Engineer: The target is a PKD domain-containing protein from a Gemmatimonadaceae bacterium: MRRLLFFAFAILGACSTESLATLPLDVVVEASRVTAAPGDSISFQVTAQGGQLIGIITAYGDGTEDQFGTGGARTARVTFHHAFSAPGTYQVRATVTDALAGQKDASTAVRIK

The starting design is a 74-residue minibinder: SFSLEELLREFRRLLAAGNPLTPEFFRRARRAMEAANPGLKSEEELERLWQEFLRAFSKEHMRFLRERRARAQQ

Modelled complex:
């Protein structure tokens, strides 16, 4: 397992202990459903990795957001729950902040009918 | 010399001014922590102290965001 991860990383540089402690910064957000009615609760699973993750902010596109502090962890998986009050198409954006690599975001769309 | 409280106060000021949390800020914070704890610490102890700082920093960031959200709902 570890040698396969080092193999992919080592093509770009030397294998080292630092390589094991620092994952490439990445984030993914997945909604439990892509269509719902106003008032329906939708789950958003945010998966993130990096070096020293400070936190995750998920903005729902309706002016609201939630957050989760990751305390310097290298990986995090967090589920947020949200209900939209009005019909529309919302871009839900998750942003992760890494002390070593900066910020990265990902988004998914949901339609409220 | 330098303290966690002083670093967290600077953090609050930066966020209130709309500044992003950049790798440069964290490198500066790491250097300040090292300068405040000279000579007597192994690399392992410095790394442990840094992880404690990151945990406190993460909690303070979340507190700031919660407070900002609460004011926006007034």
């Amino acid at each position: 397992m570890r040698r396969l991860l080092f193999f992919a990383f080592a093509i770009l540089g030397a294998c080292s202990t630092e390589s094991l402690a620092t994952l490439p910064l990445d984030v993914v957000v997945e909604a439990s459903r892509v269509t719902a009615a106003p008032g329906d609760s939708i789950s958003f699973q945010v998966t993130a990795q990096g070096g020293q993750l400070i936190g995750i902010i998920t903005a729902y596109g309706d002016g609201t957001e939630d957050q989760f502090g990751t305390g310097g962890a290298r990986t995090a998986r967090v589920t947020f729950h949200h209900a939209f009050s009005a019909p529309g198409t919302y871009q839900v954006r998750a942003t992760v902040t890494d002390a070593l690599a900066g910020q990265k975001d990902a988004s998914t769309a949901v339609r409220i009918k | 010399s330098f303290s966690l409280e002083e670093l967290l106060r600077e953090f609050r000021r930066l966020l209130a001014a709309g500044n992003p949390l950049t790798p440069e800020f964290f490198r500066r914070a790491r250097r300040a922590m090292e300068a405040a704890n000279p000579g007597l610490k192994s690399e392992e102890e410095l790394e442990r102290l840094w992880q404690e700082f990151l945990r406190a920093f993460s909690k303070e960031h979340m507190r700031f965001l919660r407070e900002r959200r609460a004011r926006a709902q007034q």

Where do they meet?

Analyst: On target strands around Ile54–Ile57, Glu65–Gly69 and Thr97–Gly102, and their adjoining loops. The binder's third helix supplies most contacts, from Trp50 to Arg69, helped by Pro23 and Phe26 in its second helix and Leu21 in a loop. All structures and binding effects here are computed, not measured.

Engineer: The first candidate makes two binder substitutions, Pro23→Gly and Arg69→Tyr. The proline rests on target Leu100, Ala101 and Gly102; the arginine hydrogen-bonds to target Gln67. What is the predicted effect on binding?

Analyst: Predicted binding weakens sharply, with no reliable placement. Glycine may sacrifice proline's packing and rigidity, but either substitution could be responsible.

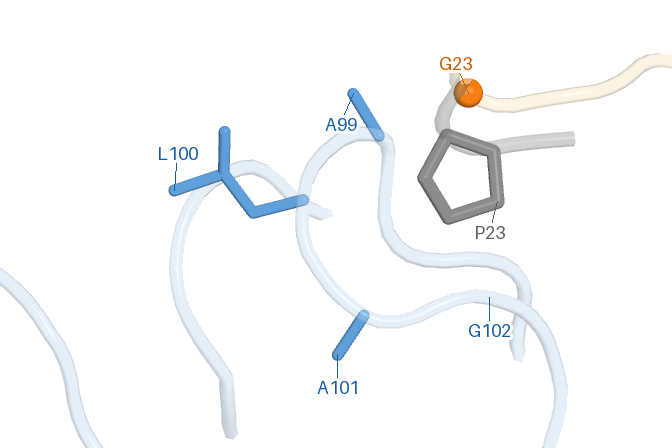
Pro23→Gly on the earlier pose, with the old side chain gray, the new residue orange and target Ala99–Gly102 blue. Each close-up shows one of several predicted models, with close polar atoms joined by dashes; only those that persist from model to model count as bonds in the text.

Engineer: Next are Ser58→Tyr and Met62→Gly. Ser58 hydrogen-bonds to the target backbone at Ile54, Thr70 and Gly71, while Met62 covers target Gln67, Phe68 and Gly69. Is this a stronger predicted binder?

Analyst: No, far weaker, and its position is uncertain. Tyrosine probably cannot fit where serine nestles against the backbone, and glycine removes a packing side chain.

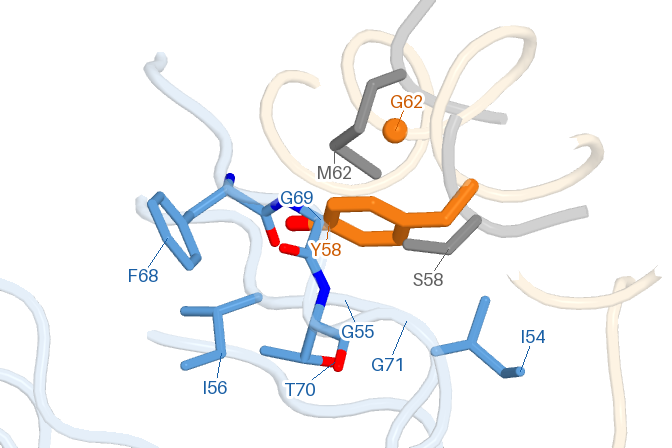
Ser58→Tyr and Met62→Gly on the earlier pose, beside target Ile54–Ile56 and Phe68–Gly71.

Engineer: Arg69→Lys alone alters the residue bonded to target Gln67. Is it predicted to be stronger or weaker than the best design so far?

Analyst: Neither; it comes out equivalent and is not kept. Lysine forms a salt bridge with target Asp66 instead, apparently an even trade.

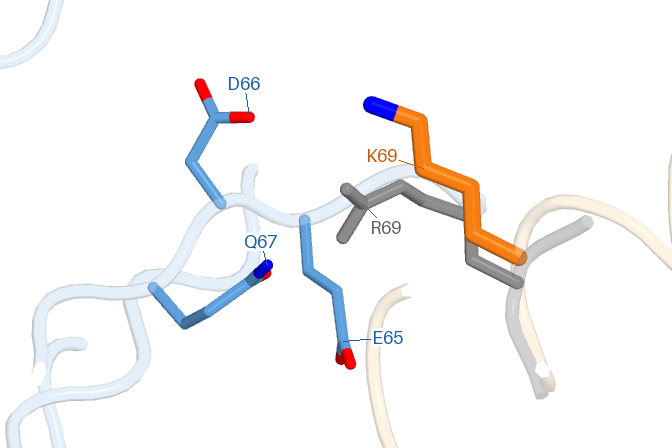
Arg69→Lys near target Glu65, Asp66 and Gln67.

Engineer: Ser58→Asn and Met62→Phe change the serine bonded to the target backbone and the methionine over target Gln67–Gly69. Does predicted binding match, exceed or fall short of the best design so far?

Analyst: It falls far short, with no dependable pose. Asparagine can hydrogen-bond but may be too large here, and the rigid phenylalanine could also interfere.

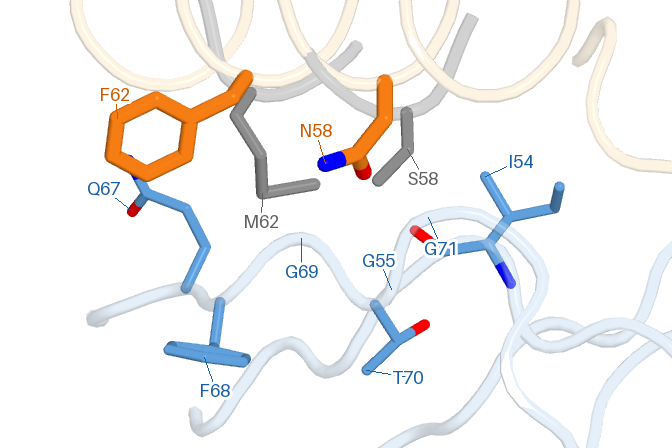
Ser58→Asn and Met62→Phe on the earlier pose, beside target Ile54, Gly55 and Gln67–Gly71.

Engineer: Now Phe26→Trp with Gln51→Tyr. Phe26 sits against target Ile54 and Ala99; Gln51 only grazes target Gln52, Gly71 and Gly72. Sum up the predicted consequence.

Analyst: Greatly reduced predicted binding, and no clear docking. Tryptophan may overfill that hydrophobic patch, though the tyrosine's share is unknown.

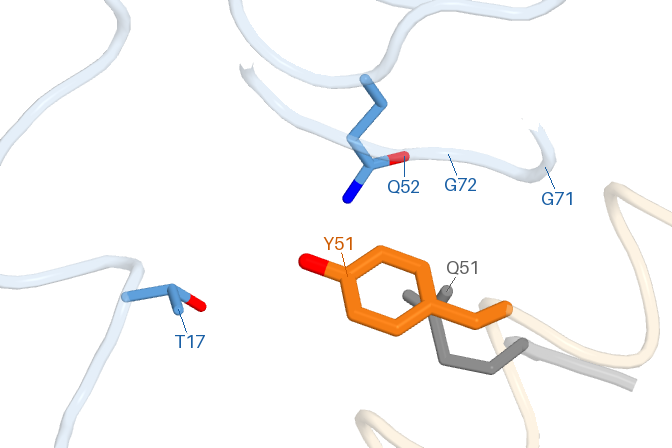
Gln51→Tyr near target Gln52, Gly71 and Gly72.

Engineer: Arg68→Lys replaces an arginine that forms a salt bridge with target Glu65. What does that do in the predictions?

Analyst: It strengthens predicted binding, and this becomes the best design so far. Lysine makes no lasting target contact, so the contacts don't explain the gain, but the salt bridge seems dispensable.

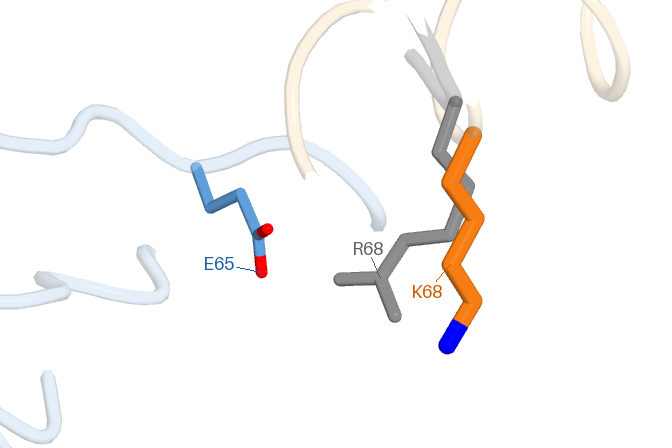
Arg68→Lys near target Glu65.

Engineer: With Lys68 in place, Arg66→Leu changes a residue that just brushes target Gln67. Is the candidate expected to bind more strongly?

Analyst: No, predicted binding is weaker. Leucine brushes the same residue, leaving the loss unexplained by contacts. This peripheral position may prefer a charged side chain to a greasy one, though perhaps not just any charge.

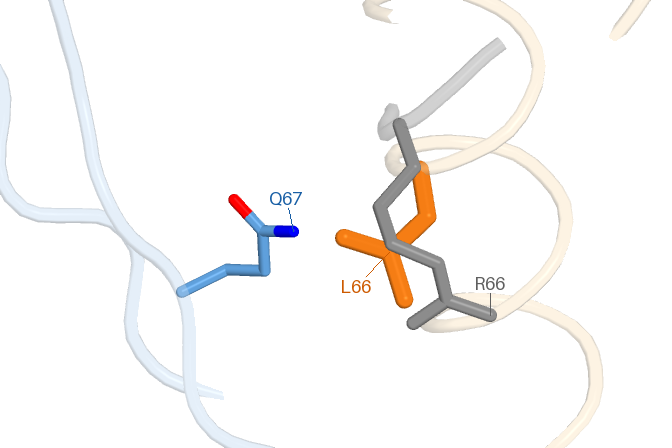
Arg66→Leu beside target Gln67.

Engineer: Phe26→Tyr and Arg66→Glu alter the ring on target Ile54 and Ala99 and the arginine skimming target Gln67. Stronger or weaker in the predictions?

Analyst: Much weaker, without a settled pose. Tyrosine may push a hydroxyl into a nonpolar contact, and glutamate reverses a charge near an acidic stretch of the target. Either might hurt.

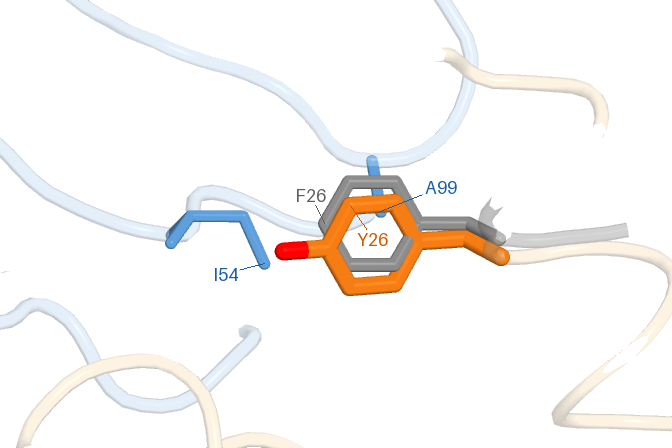
Phe26→Tyr beside target Ile54 and Ala99.

Engineer: Consider Leu54→Met with Met62→Tyr. The leucine lies against target Gln52 and Gly72, the methionine against target Gln67–Gly69. Does modelled binding hold, rise or fall?

Analyst: It falls a long way, and the binder shifts. Met54 meets target Ile54, as does binder Phe57, while Tyr62 extends its reach to target Ile54 and Gly55. Binder Leu65 loses target Ile57. The new packing seems to come at the cost of the helix's original seating.

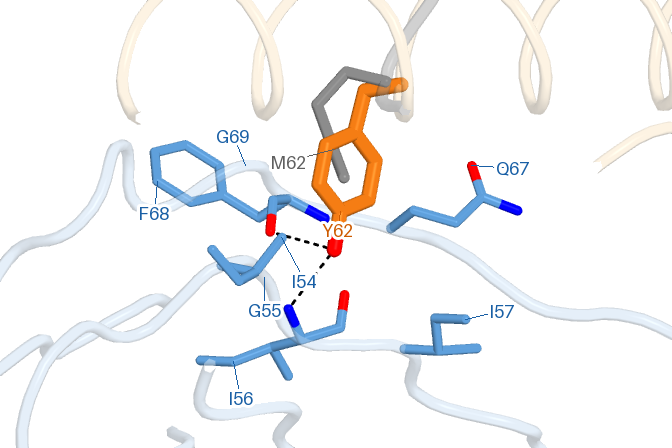
Met62→Tyr by target Ile54–Ile57 and Gln67–Gly69, with the old binder laid onto the new pose.

Engineer: Leu54→Val and Arg66→Glu change the leucine on target Gln52 and Gly72 and the arginine at the edge of target Gln67. What is the computed consequence?

Analyst: Much reduced predicted binding, with no trustworthy placement. Valine may be too short to reach the loops, but Glu66 also appeared in an earlier large loss, so the blame stays open.

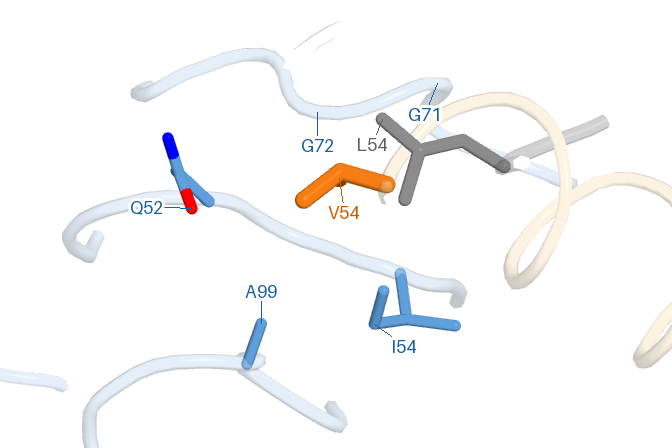
Leu54→Val near target Gln52, Ile54, Gly71 and Gly72.

Engineer: Next, His61→Trp and Met62→Glu. His61 hardly reaches target Ile54 and Ile57; Met62 covers target Gln67–Gly69. What happens to predicted binding?

Analyst: It strengthens, and both substitutions join Lys68 in the best design so far. Trp61 spreads across target Ile54–Ile57 and Gln67–Gly69, while Glu62 still lies on Phe68 and Gly69. Glycines leave room on a strand's surface, so a broad ring plausibly settles over target Gly55 and Gly69, between the isoleucines. Neither substitution is tested alone, however.

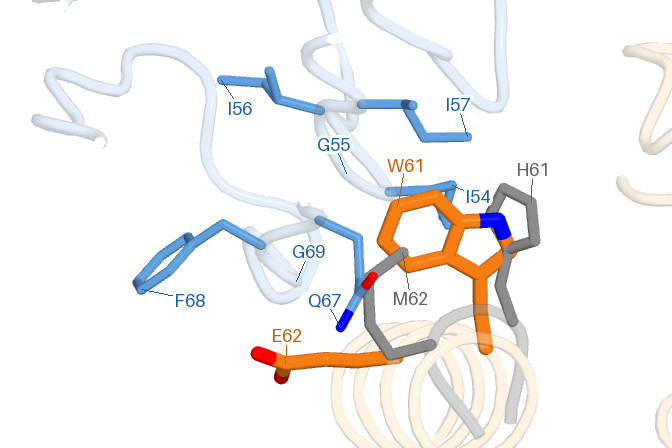
His61→Trp and Met62→Glu against target Ile54–Ile57 and Gln67–Gly69.

Engineer: On that design, take Ser58→Thr and Leu65→Val. The serine bonds to the target backbone at Ile54, Thr70 and Gly71; the leucine contacts target Ile57 and Gln67. Is predicted binding stronger?

Analyst: No, weaker. Threonine packs on target Ile54, Gly69 and Gly71 but keeps only the Gly71 hydrogen bond, and valine loses Ile57. A new bond from binder Glu62 to the target's Gly69 backbone apparently cannot compensate.

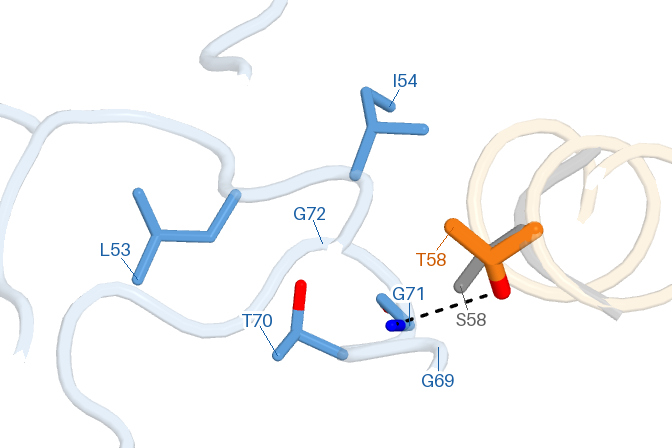
Ser58→Thr beside target Ile54 and Gly69–Gly72.

Engineer: Trp61→Val and Arg66→Asn replace the ring spanning both target strands and the arginine grazing target Gln67. Stronger or weaker, as modelled?

Analyst: Far weaker, with no convincing pose. Valine probably cannot cover the surface tryptophan does, although asparagine may contribute to the loss.

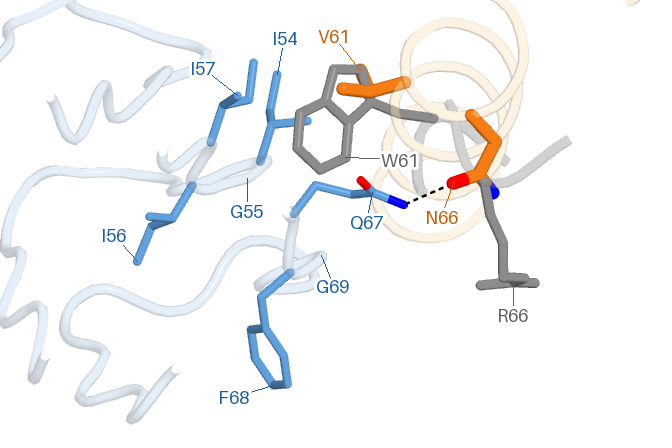
Trp61→Val and Arg66→Asn by target Ile54–Ile57 and Gln67–Gly69.

Engineer: Ser58→Val alone changes the side chain that hydrogen-bonds to target Ile54, Thr70 and Gly71. Does it keep, beat or trail the predicted binding of the best design so far?

Analyst: It trails badly, and the placement becomes unreliable. This isolates position 58. Valine adds bulk and has no hydroxyl, so it likely crowds the target backbone while leaving its polar groups unpaired.

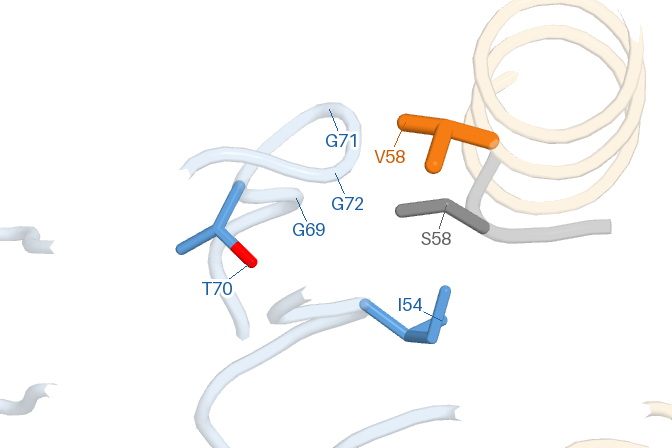
Ser58→Val beside target Ile54 and Gly69–Gly72.

Engineer: Now Glu47→Lys and Leu65→Ile. Glu47 scarcely meets target Gln52, and Leu65 rests on target Ile57 and Gln67. Summarise the expected effect.

Analyst: Reduced predicted binding. Lys47 has no stable target contact, and Ile65 keeps Gln67 but loses Ile57, as valine did. Branching close to the backbone may suit this position poorly, though the charge reversal could matter too.

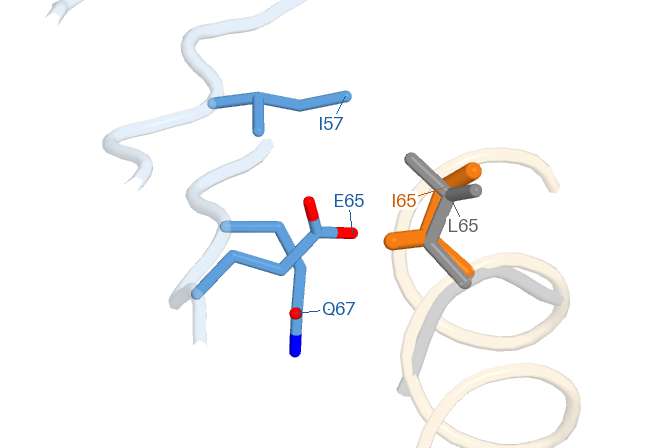
Leu65→Ile near target Ile57, Glu65 and Gln67, with the old binder laid onto the new pose.

Engineer: Gln73→Arg sits near the binder's C-terminus, where glutamine has no persistent target contact. What does it do to computed binding?

Analyst: Nothing notable; predicted binding holds steady, and it is not adopted. Arginine also stays free of the target, so this position probably lies outside the interface.

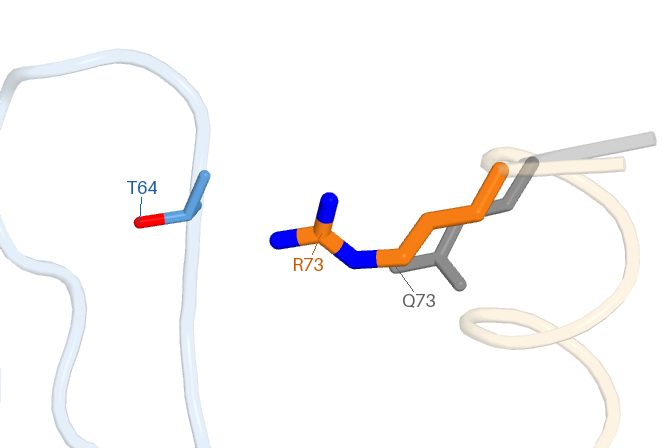
Gln73→Arg with target Thr64.

Engineer: Glu62→Lys and Leu65→Thr change the residues on target Phe68 and Gly69, and on target Ile57 and Gln67, respectively. Is this a stronger predicted binder?

Analyst: No, much weaker. Both new side chains only skim the target, and binder Arg69 loses its bond to target Gln67, although binder Leu21 regains contact with target Thr97. Loosening neighbouring helical turns together may lift this end of the helix.

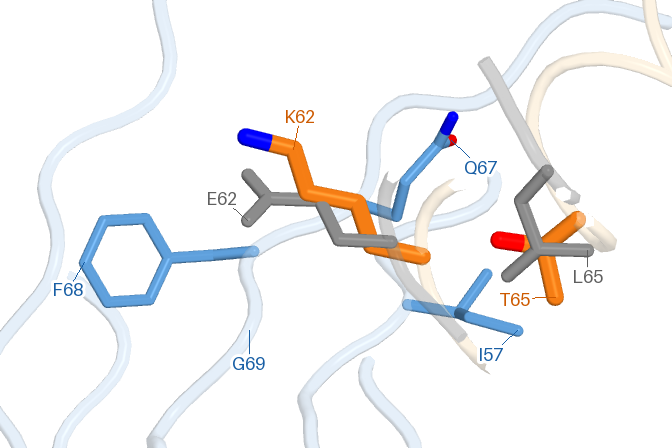
Leu65→Thr and Glu62→Lys near target Ile57 and Gln67–Gly69.

Engineer: Next come Glu62→Gln and Arg69→His. Glu62 lies on target Phe68 and Gly69. Arg69 now hydrogen-bonds to target Gln67 and the Glu65 backbone, and forms a salt bridge with target Asp66. Stronger or weaker by prediction?

Analyst: Neither; it is about equal and is not kept. Gln62 touches lightly, His69 makes no consistent contact, and binder Leu21 again meets target Thr97. Arginine's polar bonds may be worth little, perhaps because water competes for them at the rim.

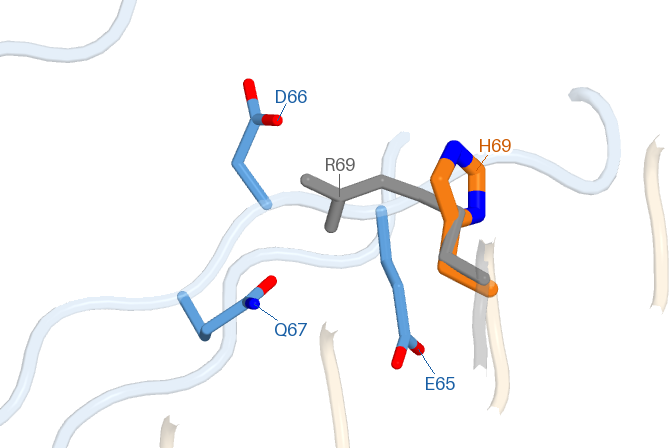
Arg69→His near target Glu65, Asp66 and Gln67.

Engineer: Leu65→His and Arg69→Ala replace the leucine on target Ile57 and Gln67 and the arginine bonded along target Glu65–Gln67. Does predicted binding match, exceed or fall short of the best design so far?

Analyst: It exceeds it, and both are kept. His65 holds Ile57 and Gln67, while Ala69 only grazes the target. Histidine's flat, polar ring may suit a spot between a hydrocarbon and an amide, and alanine favors a helix, but their effects cannot be separated. Binder Leu21 contacts target Thr97 here too, as it does in candidates that gain nothing.

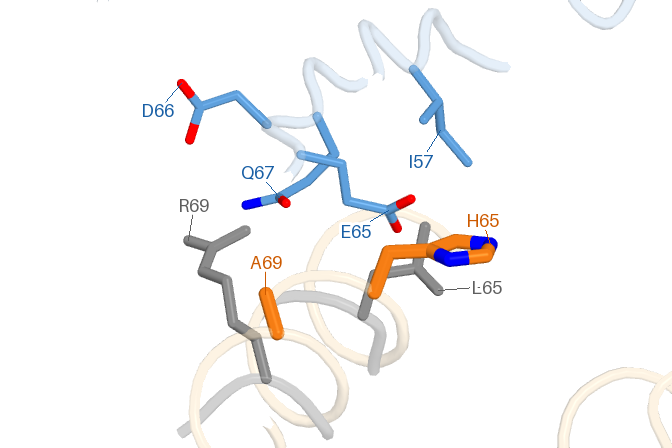
Leu65→His and Arg69→Ala by target Ile57 and Glu65–Gln67.

Engineer: Which design is best overall?

Analyst: That last one, carrying His61→Trp, Met62→Glu, Leu65→His, Arg68→Lys and Arg69→Ala. Its modelled interface is confident, and its predicted binding is far better than the start's.

Its sequence is: SFSLEELLREFRRLLAAGNPLTPEFFRRARRAMEAANPGLKSEEELERLWQEFLRAFSKEWERFHREKAARAQQ

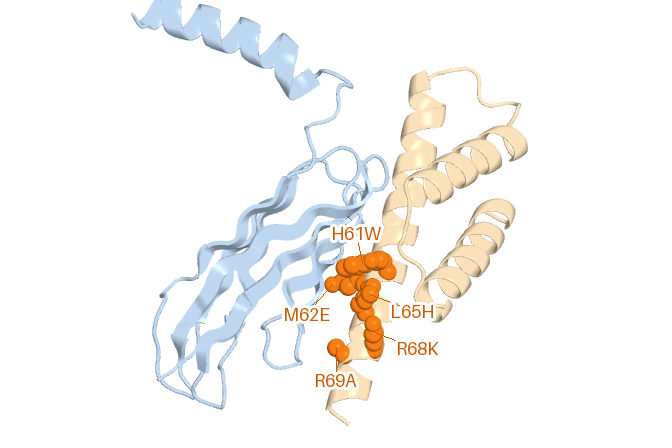
The final complex, target pale blue and binder pale orange, with side chains that differ from the start as orange spheres.

Engineer: So what does this target want from a binder?

Analyst: The predictions favor a helix seated closely on its glycine-containing strands. Binder position 58 wants serine, whose small hydroxyl side chain bonds to the target backbone; every replacement appears in a weaker predicted binder. Position 61 favors a broad tryptophan across target Ile54–Ile57 and Gly69. Position 65 should reach both target Ile57 and Gln67, as histidine and leucine do, while candidates with valine, isoleucine or threonine lose ground. At 62, glutamate or glutamine is compatible alongside Trp61.

The predictions also favor keeping binder Pro23, Phe26 and Leu54 for packing, though each is changed only in pairs. Binder Trp50 on target Gln52, Arg55 on target Gly71 and Leu21 on target Thr97 complete the interface but are untested. Avoid extra bulk at 58 and leucine in place of Arg66, and be wary of aromatic rings at 62. Salt bridges from binder positions 68 and 69 appear unnecessary.